Side-chain recognition between a minibinder and CheX

The target was the chemotaxis protein CheX from a Magnetococcales bacterium: MESLQLQLAGLIVESVQEIFSAYLFIDAVPGPVKISALGEVYIPPKTEVLAMVSYHGAFDGGMHLASPEYVACKLSGVFAGVELETLNAEACDAFGELANLIAGGVQTRLMEHHGLGEITLTPPTVSVNGQVNGIYREDLLSVQQYFKFAGGLMFAECFFIPPINESTPSN

The starting design was an 80-residue minibinder: SVKEEVEKLYVQVEDLLEEAKTATKEEKKEIAKEAKEIDKKVKGKLKENEEVDPGFFSDPKIFLQLIQMNLDELENLANQ

Predicted starting complex, target first:
Amino acid sequence: MESLQLQLAGLIVESVQEIFSAYLFIDAVPGPVKISALGEVYIPPKTEVLAMVSYHGAFDGGMHLASPEYVACKLSGVFAGVELETLNAEACDAFGELANLIAGGVQTRLMEHHGLGEITLTPPTVSVNGQVNGIYREDLLSVQQYFKFAGGLMFAECFFIPPINESTPSN
Amino acid sequence: SVKEEVEKLYVQVEDLLEEAKTATKEEKKEIAKEAKEIDKKVKGKLKENEEVDPGFFSDPKIFLQLIQMNLDELENLANQ
């Protein structure tokens, strides 16, 4: 009885927890879930730091990893094994790599557990206090999964074009 | 800003939850009472400011849900 967005939230939780534990040694506690309403226009999140990975193939859409700047610096520093005082190019690369790992975890689960065919990922991009231009479609659905952990809050968002089988049957 | 005020109140509830982990049974009850007062303040601020700022901290309902998760945990601890 769970919607696709709630099912995706579960996959996001599993992927984030796996990656945070394996690479950061941080216990990520899942928080609230925010799902898009039917007919709601998708607006990309505006956060201090935003990483994006796109999905193409059997699942079309993308994933955002979003956080305040100080959280992104901390996570990137732990991931890269260095002290990062600011969100420089090295920190952005590390944050993007974290987003890529998390997106890959969701990709794998979609293919293995939901019987979807081949899904490919794009390389991550990272925006710092920027605008995400040009992503505006009425037919996108989204889910945001929030996380608590030592030293911060973040969320991961999946946005996607609904599969054709969710369309109203014609007759 | 209302967003900053709600964030501060959320942090206070998180601090109370951490304190409760090593508190006596009587202290846990007082901590739970304090956290419920903070919840009332957040609900009041949200009612007074129904418009939502954009961005990561722009959805005060998220902080209310996070506070409710902490209140449920405090109640569970206090009943042990």
């Amino acid at each position: 009885m769970e919607s696709l967005q709630l099912q995706l939230a579960g996959l996001i939780v599993e992927s984030v927890q796996e990656i945070f534990s394996a690479y950061l040694f941080i216990d990520a506690v899942p928080g609230p879930v925010k799902i898009s309403a039917l007919g709601e226009v998708y607006i990309p999140p505006k956060t201090e730091v935003l990483a994006m990975v796109s999905y193409h193939g059997a699942f079309d859409g993308g994933m955002h990893l979003a956080s305040p700047e100080y959280v992104a610096c901390k996570l990137s520093g732990v991931f890269a094994g260095v002290e990062l005082e600011t969100l420089n190019a090295e920190a952005c690369d590390a944050f993007g790599e974290l987003a890529n790992l998390i997106a890959g975890g969701v990709q794998t689960r979609l293919m293995e557990h939901h019987g979807l065919g081949e899904i490919t990922l794009t390389p991550p991009t990272v925006s710092v206090n920027g605008q995400v231009n040009g992503i505006y479609r009425e037919d996108l659905l989204s889910v945001q999964q929030y996380f608590k952990f030592a030293g911060g809050l973040m969320f991961a968002e999946c946005f996607f074009i609904p599969p054709i089988n969710e369309s109203t049957p014609s007759n | 800003s209302v967003k900053e005020e709600v964030e501060k109140l959320y942090v206070q509830v998180e601090d109370l939850l951490e304190e409760a982990k090593t508190a006596t049974k009587e202290e846990k009850k007082e901590i739970a009472k304090e956290a419920k007062e903070i919840d009332k303040k957040v609900k009041g601020k949200l009612k007074e400011n129904e418009e939502v700022d954009p961005g990561f901290f722009s959805d005060p309902k998220i902080f209310l849900q996070l506070i409710q998760m902490n209140l449920d945990e405090l109640e569970n601890l206090a009943n042990q």

The site lay mainly on target strands bearing P32, K34, Y146, K148 and L153, with P68 in an adjoining loop. The binder met it with its first and third helices and a loop carrying F56 and F57. All structures and binding effects described here were computed, and none is an experimental observation. Each variant was built from, and compared with, the best design up to that point, called the incumbent.

1. Consider G55H with M69L. In the binder, loop residue G55 had grazed target K46, and M69 in the third helix had rested on target G31. Relative to the incumbent, predicted affinity was lowered. No reliable pose emerged. The loop may have needed glycine's flexibility, or branched leucine may have fitted poorly against G31.

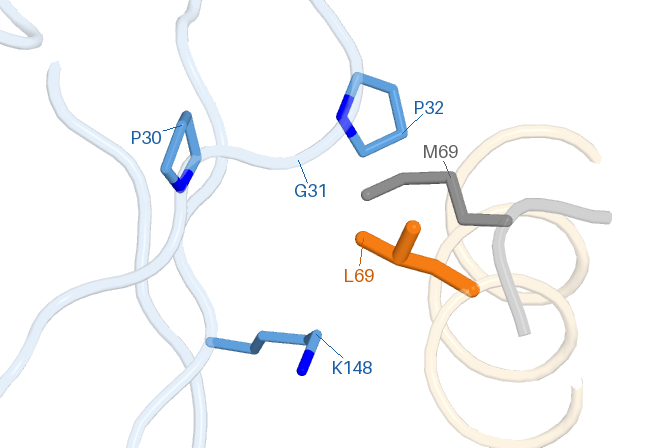
M69L near target P30, G31, P32 and K148, with the old side chain gray, the new one orange and target residues blue. The close-ups each come from a single predicted structure, whose polar contacts are dashed; the text counts only contacts that most of the models share.

2. The next substitutions were Y10K and E50F. Binder Y10, in the first helix, had lain against target L153, while loop residue E50 had no lasting contact. Judged against the incumbent, the modelled hold was much firmer, and this variant took its place. The pose shifted, K10 was left free, and F50 settled on target Y70, G151, G152 and L153. Binder V52 reached L153, the E51 backbone hydrogen-bonded to Y70, and S58 to target K34, while salt bridges from binder E14 and D59 were lost. A flat ring plausibly suited the exposed glycine backbone, although neither substitution was tested alone.

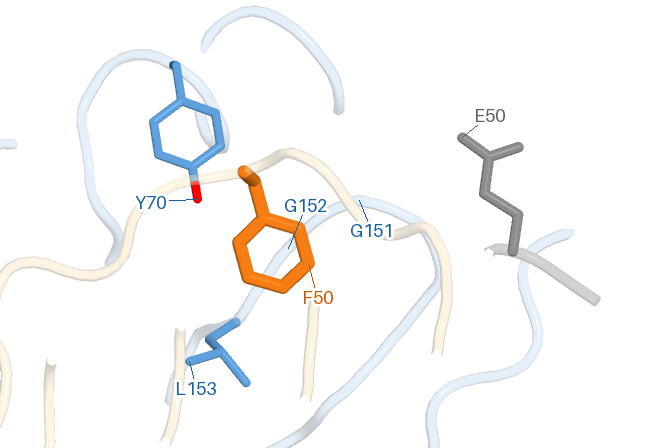
E50F beside target Y70, G151, G152 and L153, with the old binder laid onto the new pose.

3. I62R and L66R altered the binder's third helix, where I62 had touched target P32 and Y146, and L66 had touched P32 and L153. Taken together, they were predicted to disfavor binding strongly. The variant could not be placed with confidence. Positive charges were probably unwelcome on a nonpolar patch flanked by target K34 and K148.

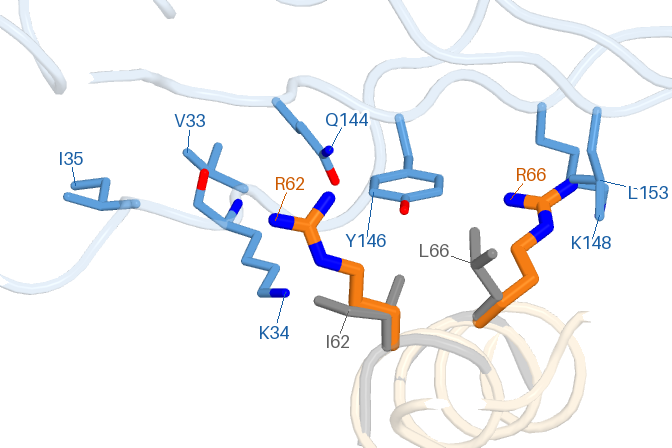
I62R and L66R near target K34, Y146, K148 and L153, with the variant laid onto the earlier pose.

4. Binder E51 had hydrogen-bonded to target Y70 through its backbone, and Q65, in the third helix, had leaned on target P32. Introducing E51Y and Q65F gave much looser computed binding. Y51 only brushed Y70, whereas F65 still met P32. The lost hydrogen bond may have mattered, but scarcely explained so large a decline.

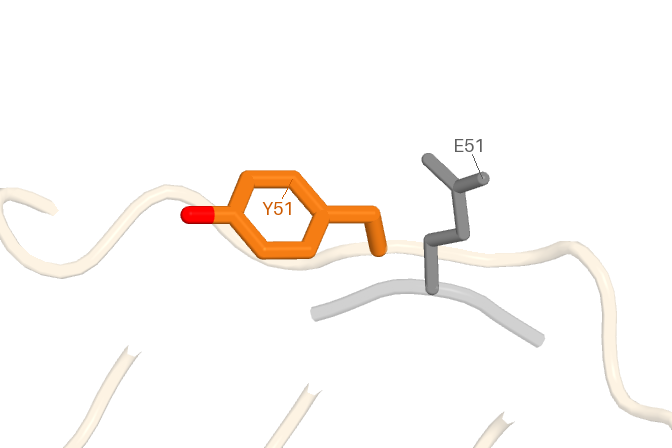
E51Y, with no target residue close enough to be drawn.

5. F56L was paired with Q65H. Binder F56 had nestled among target T47, A66, S67, P68, Y146, M154 and F155, with Q65 on P32. Binding was expected to decrease sharply relative to the incumbent. H65 stayed on P32, but L56 made no persistent contact, suggesting that leucine was too small for this pocket.

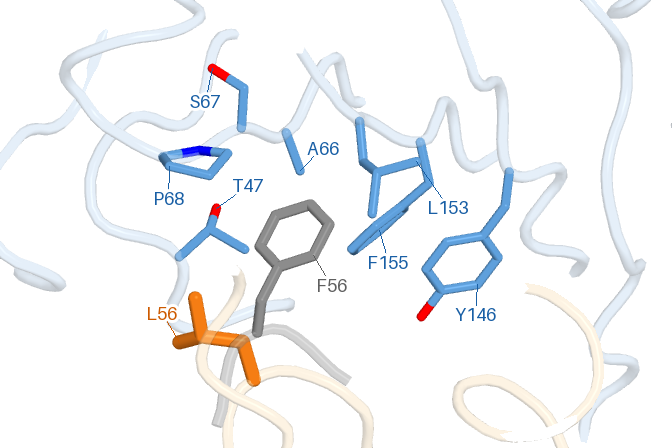
F56L amid target T47, A66, S67, P68, Y146, L153 and F155.

6. Consider F56G with Q65I, at the same binder positions, one in the pocket and one on target P32. Predicted affinity fell far below the incumbent's. No dependable pose was found. Glycine presumably left the pocket empty and slackened the loop, though isoleucine could have contributed.

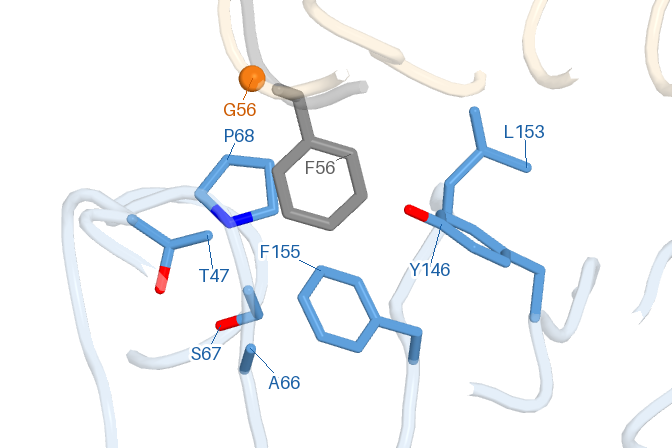
F56G near target T47, P68, Y146 and F155, with the variant laid onto the earlier pose.

7. A20L changed a first-helix binder residue with no stable target contact, and L66M changed the leucine on target P32 and L153. The modelled hold was neither firmer nor looser, so the incumbent stayed. L20 remained off the interface, M66 kept only P32, and the binder's E51 backbone lost its bond to target Y70. Flexible methionine seemed an adequate stand-in for leucine.

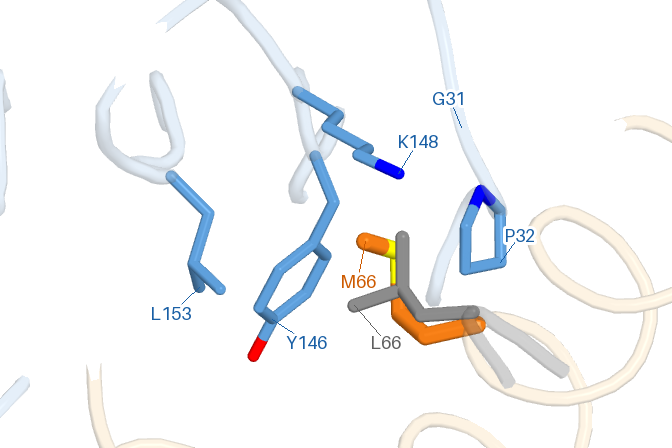
L66M near target G31, P32, Y146, K148 and L153.

8. E48R replaced a binder loop residue that skimmed target K148, and L66A shortened the side chain on target P32 and L153. In the predictions, the pair appeared to disfavor binding heavily. R48 found no steady partner, and the alanine hardly reached P32. Lost packing and repulsion from K148 were both plausible causes.

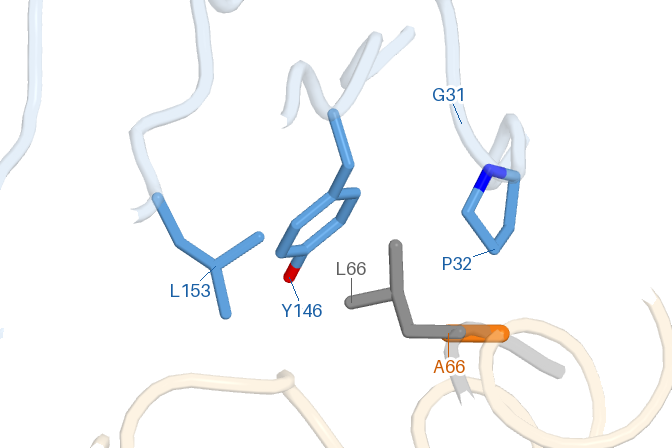
L66A near target G31, P32, Y146 and L153.

9. In the binder loop, E51 had made its backbone bond to target Y70, and F57 had lain on target Y146. Introducing E51A and F57L gave looser computed binding. A51 preserved the bond, which needed no side chain, but L57 only grazed Y146 and L153. Binder F56 gained L153 and D59 paired with target K34, while F50 left G152 and S58 lost its hydrogen bond. Reduced aromatic packing was a likely cost.

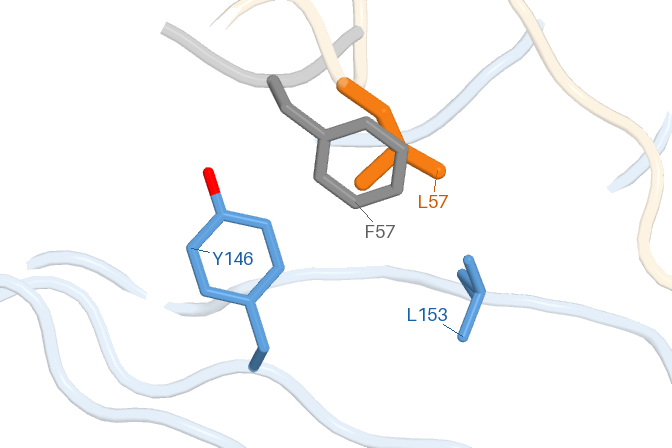
F57L beside target Y146 and L153.

10. F50M and M69S replaced the binder ring over target Y70 and G151 through L153, and the methionine on target G31. Binding was expected to decrease greatly. M50 kept Y70 and the glycines but missed L153, and S69 merely skirted target K148. Binder D59 gained contact with K34, but E51 lost its backbone bond. Both replacements probably covered too little surface.

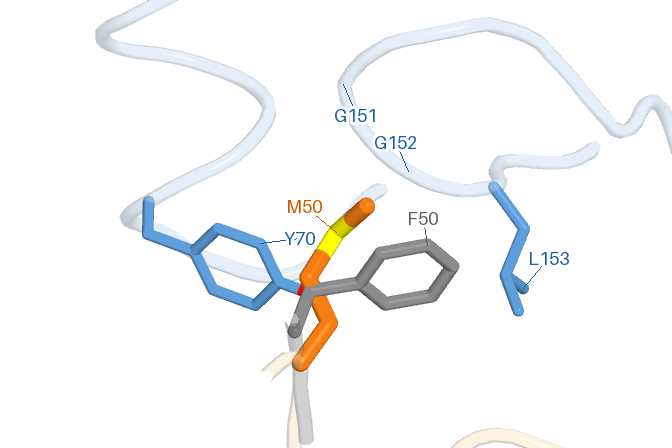
F50M beside target Y70, G151, G152 and L153.

11. Consider A20L with N70D. Binder A20 had no regular target contact, while N70, in the third helix, had hydrogen-bonded to target K148. Predicted affinity was raised, and the variant became the incumbent. D70 formed a salt bridge with K148, although binder F50 slipped off L153. Since L20 still made no lasting contact, the charge pair was the likelier cause.

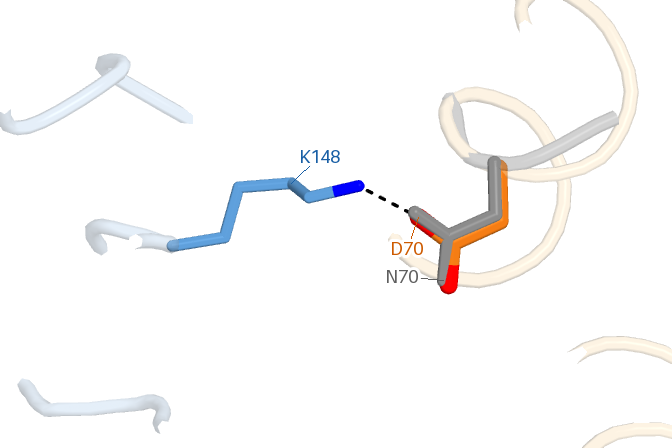
N70D beside target K148.

12. D59L removed a binder loop acid lying against target K34, and L66I reshaped the side chain on target P32 and L153. Judged against the incumbent, the modelled hold was far looser. The pose became uncertain. Losing a negative charge beside K34 could have been responsible, as could isoleucine's branching close to the helix backbone.

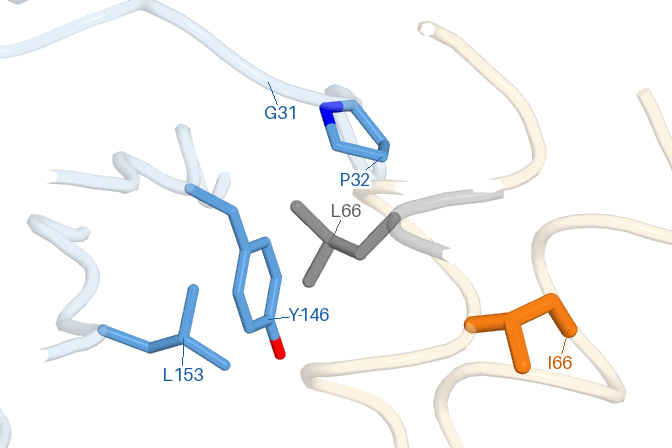
L66I near target G31, P32, Y146 and L153, with the variant laid onto the earlier pose.

13. Binder F50 had covered target Y70, G151 and G152, and Q65 had touched P32. Taken together, F50L and Q65E were predicted to disfavor binding. E65 remained on P32, but L50 retained just a glancing contact with G152, and binder F56 exchanged target A66 for L153. Leucine apparently could not reproduce the ring's broad, flat face.

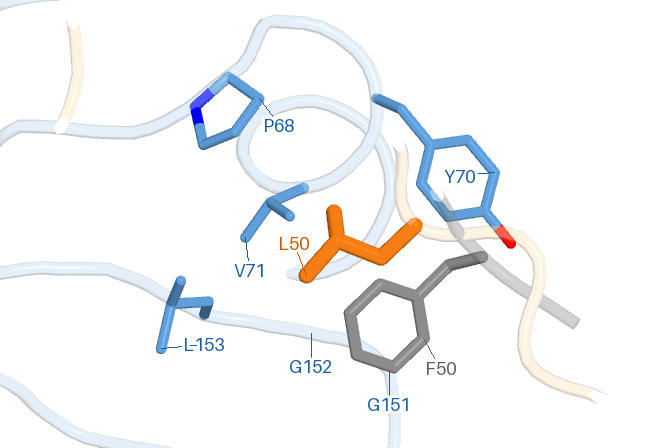
F50L near target P68, Y70, G151, G152 and L153.

14. Binder F56 had filled its pocket, while S58 had lightly touched target K34, Q144 and Y146. Introducing F56Y and S58F gave looser computed binding. Y56 kept only target T47 and P68, and F58 had no consistent partner. Binder D59 formed a salt bridge with K34, and F50 lost G152. The added hydroxyl may have prevented the ring from seating fully.

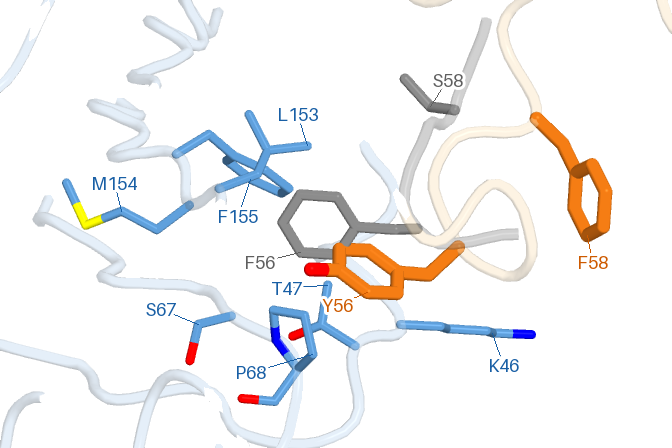
F56Y and S58F near target T47, S67, P68, M154 and F155.

15. E7D shortened a first-helix binder residue with no sustained target contact, and L66Q replaced the leucine on target P32 and L153. Binding was expected to increase, making this variant the incumbent. D7 stayed free, and Q66 touched only P32. Binder E48 and F50 now packed against target K148, and F56 traded target A66 for L153. Glutamine may have let its neighbors settle better, though its effect was not isolated.

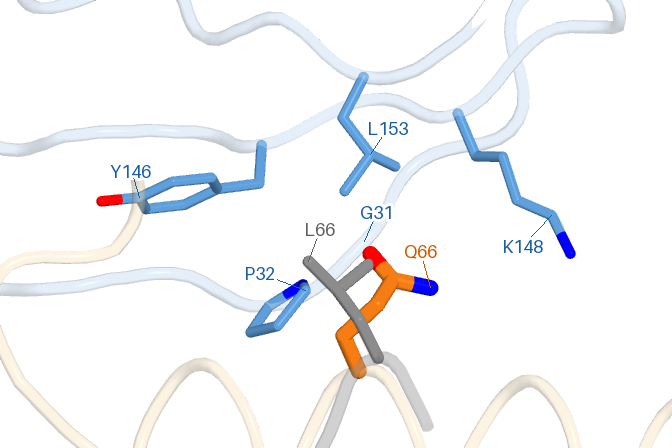
L66Q near target G31, P32, Y146, K148 and L153.

16. Consider D39K with Q66M. Binder D39, in the second helix, had no enduring target contact, and Q66 had rested on target P32. Predicted affinity was lowered. K39 remained unengaged, while M66 met both P32 and L153. Binder F56 regained target A66 and M69 moved from P32 toward V29, but E48 and F50 lost their packing on K148. That loss, or the added positive charge, perhaps outweighed the extra nonpolar contact.

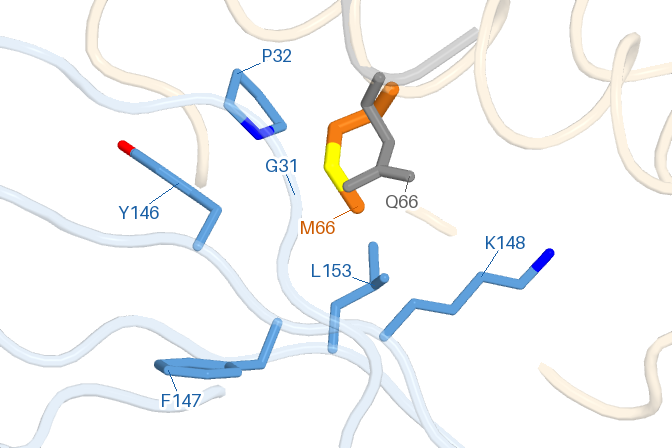
Q66M near target G31, P32, Y146, K148 and L153.

The best design overall was variant 15, which carried E7D, Y10K, A20L, E50F, L66Q and N70D. It had a confidently modelled interface and was predicted to bind far better than the start.

Its sequence was: SVKEEVDKLKVQVEDLLEELKTATKEEKKEIAKEAKEIDKKVKGKLKENFEVDPGFFSDPKIFLQQIQMDLDELENLANQ

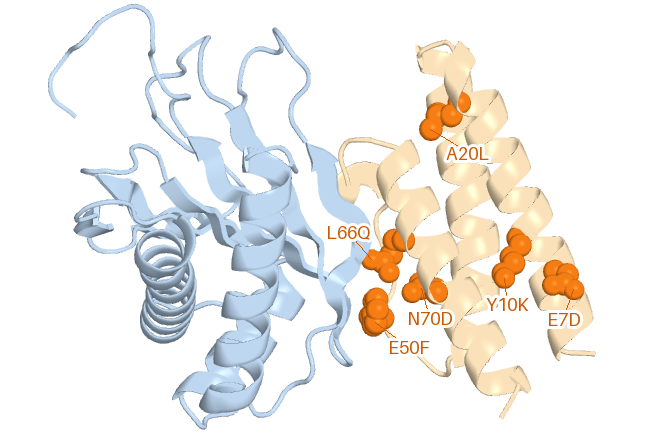
The final complex, with the target pale blue, the binder pale orange and side chains that differ from the start as orange spheres.

For this target, the predictions favored phenylalanine at three binder loop positions: 50 over target Y70, G151 and G152; 56 in the pocket by target P68, M154 and F155; and 57 against target Y146. These rings and binder V52 all converged on target L153. Along the third helix, the preferred arrangement placed I62, Q65, Q66 and M69 around target P32, with position 66 best served by an uncharged side chain of some length, unbranched near the backbone. Acids at binder positions 48, 70 and 73 formed salt bridges with target K148, and binder S58 hydrogen-bonded to target K34.

With the caveat that every substitution was tested in a pair, the predictions argued against smaller side chains in place of the rings, tyrosine at binder position 56, replacement of Q65 or M69, and positive charge near the target's lysines.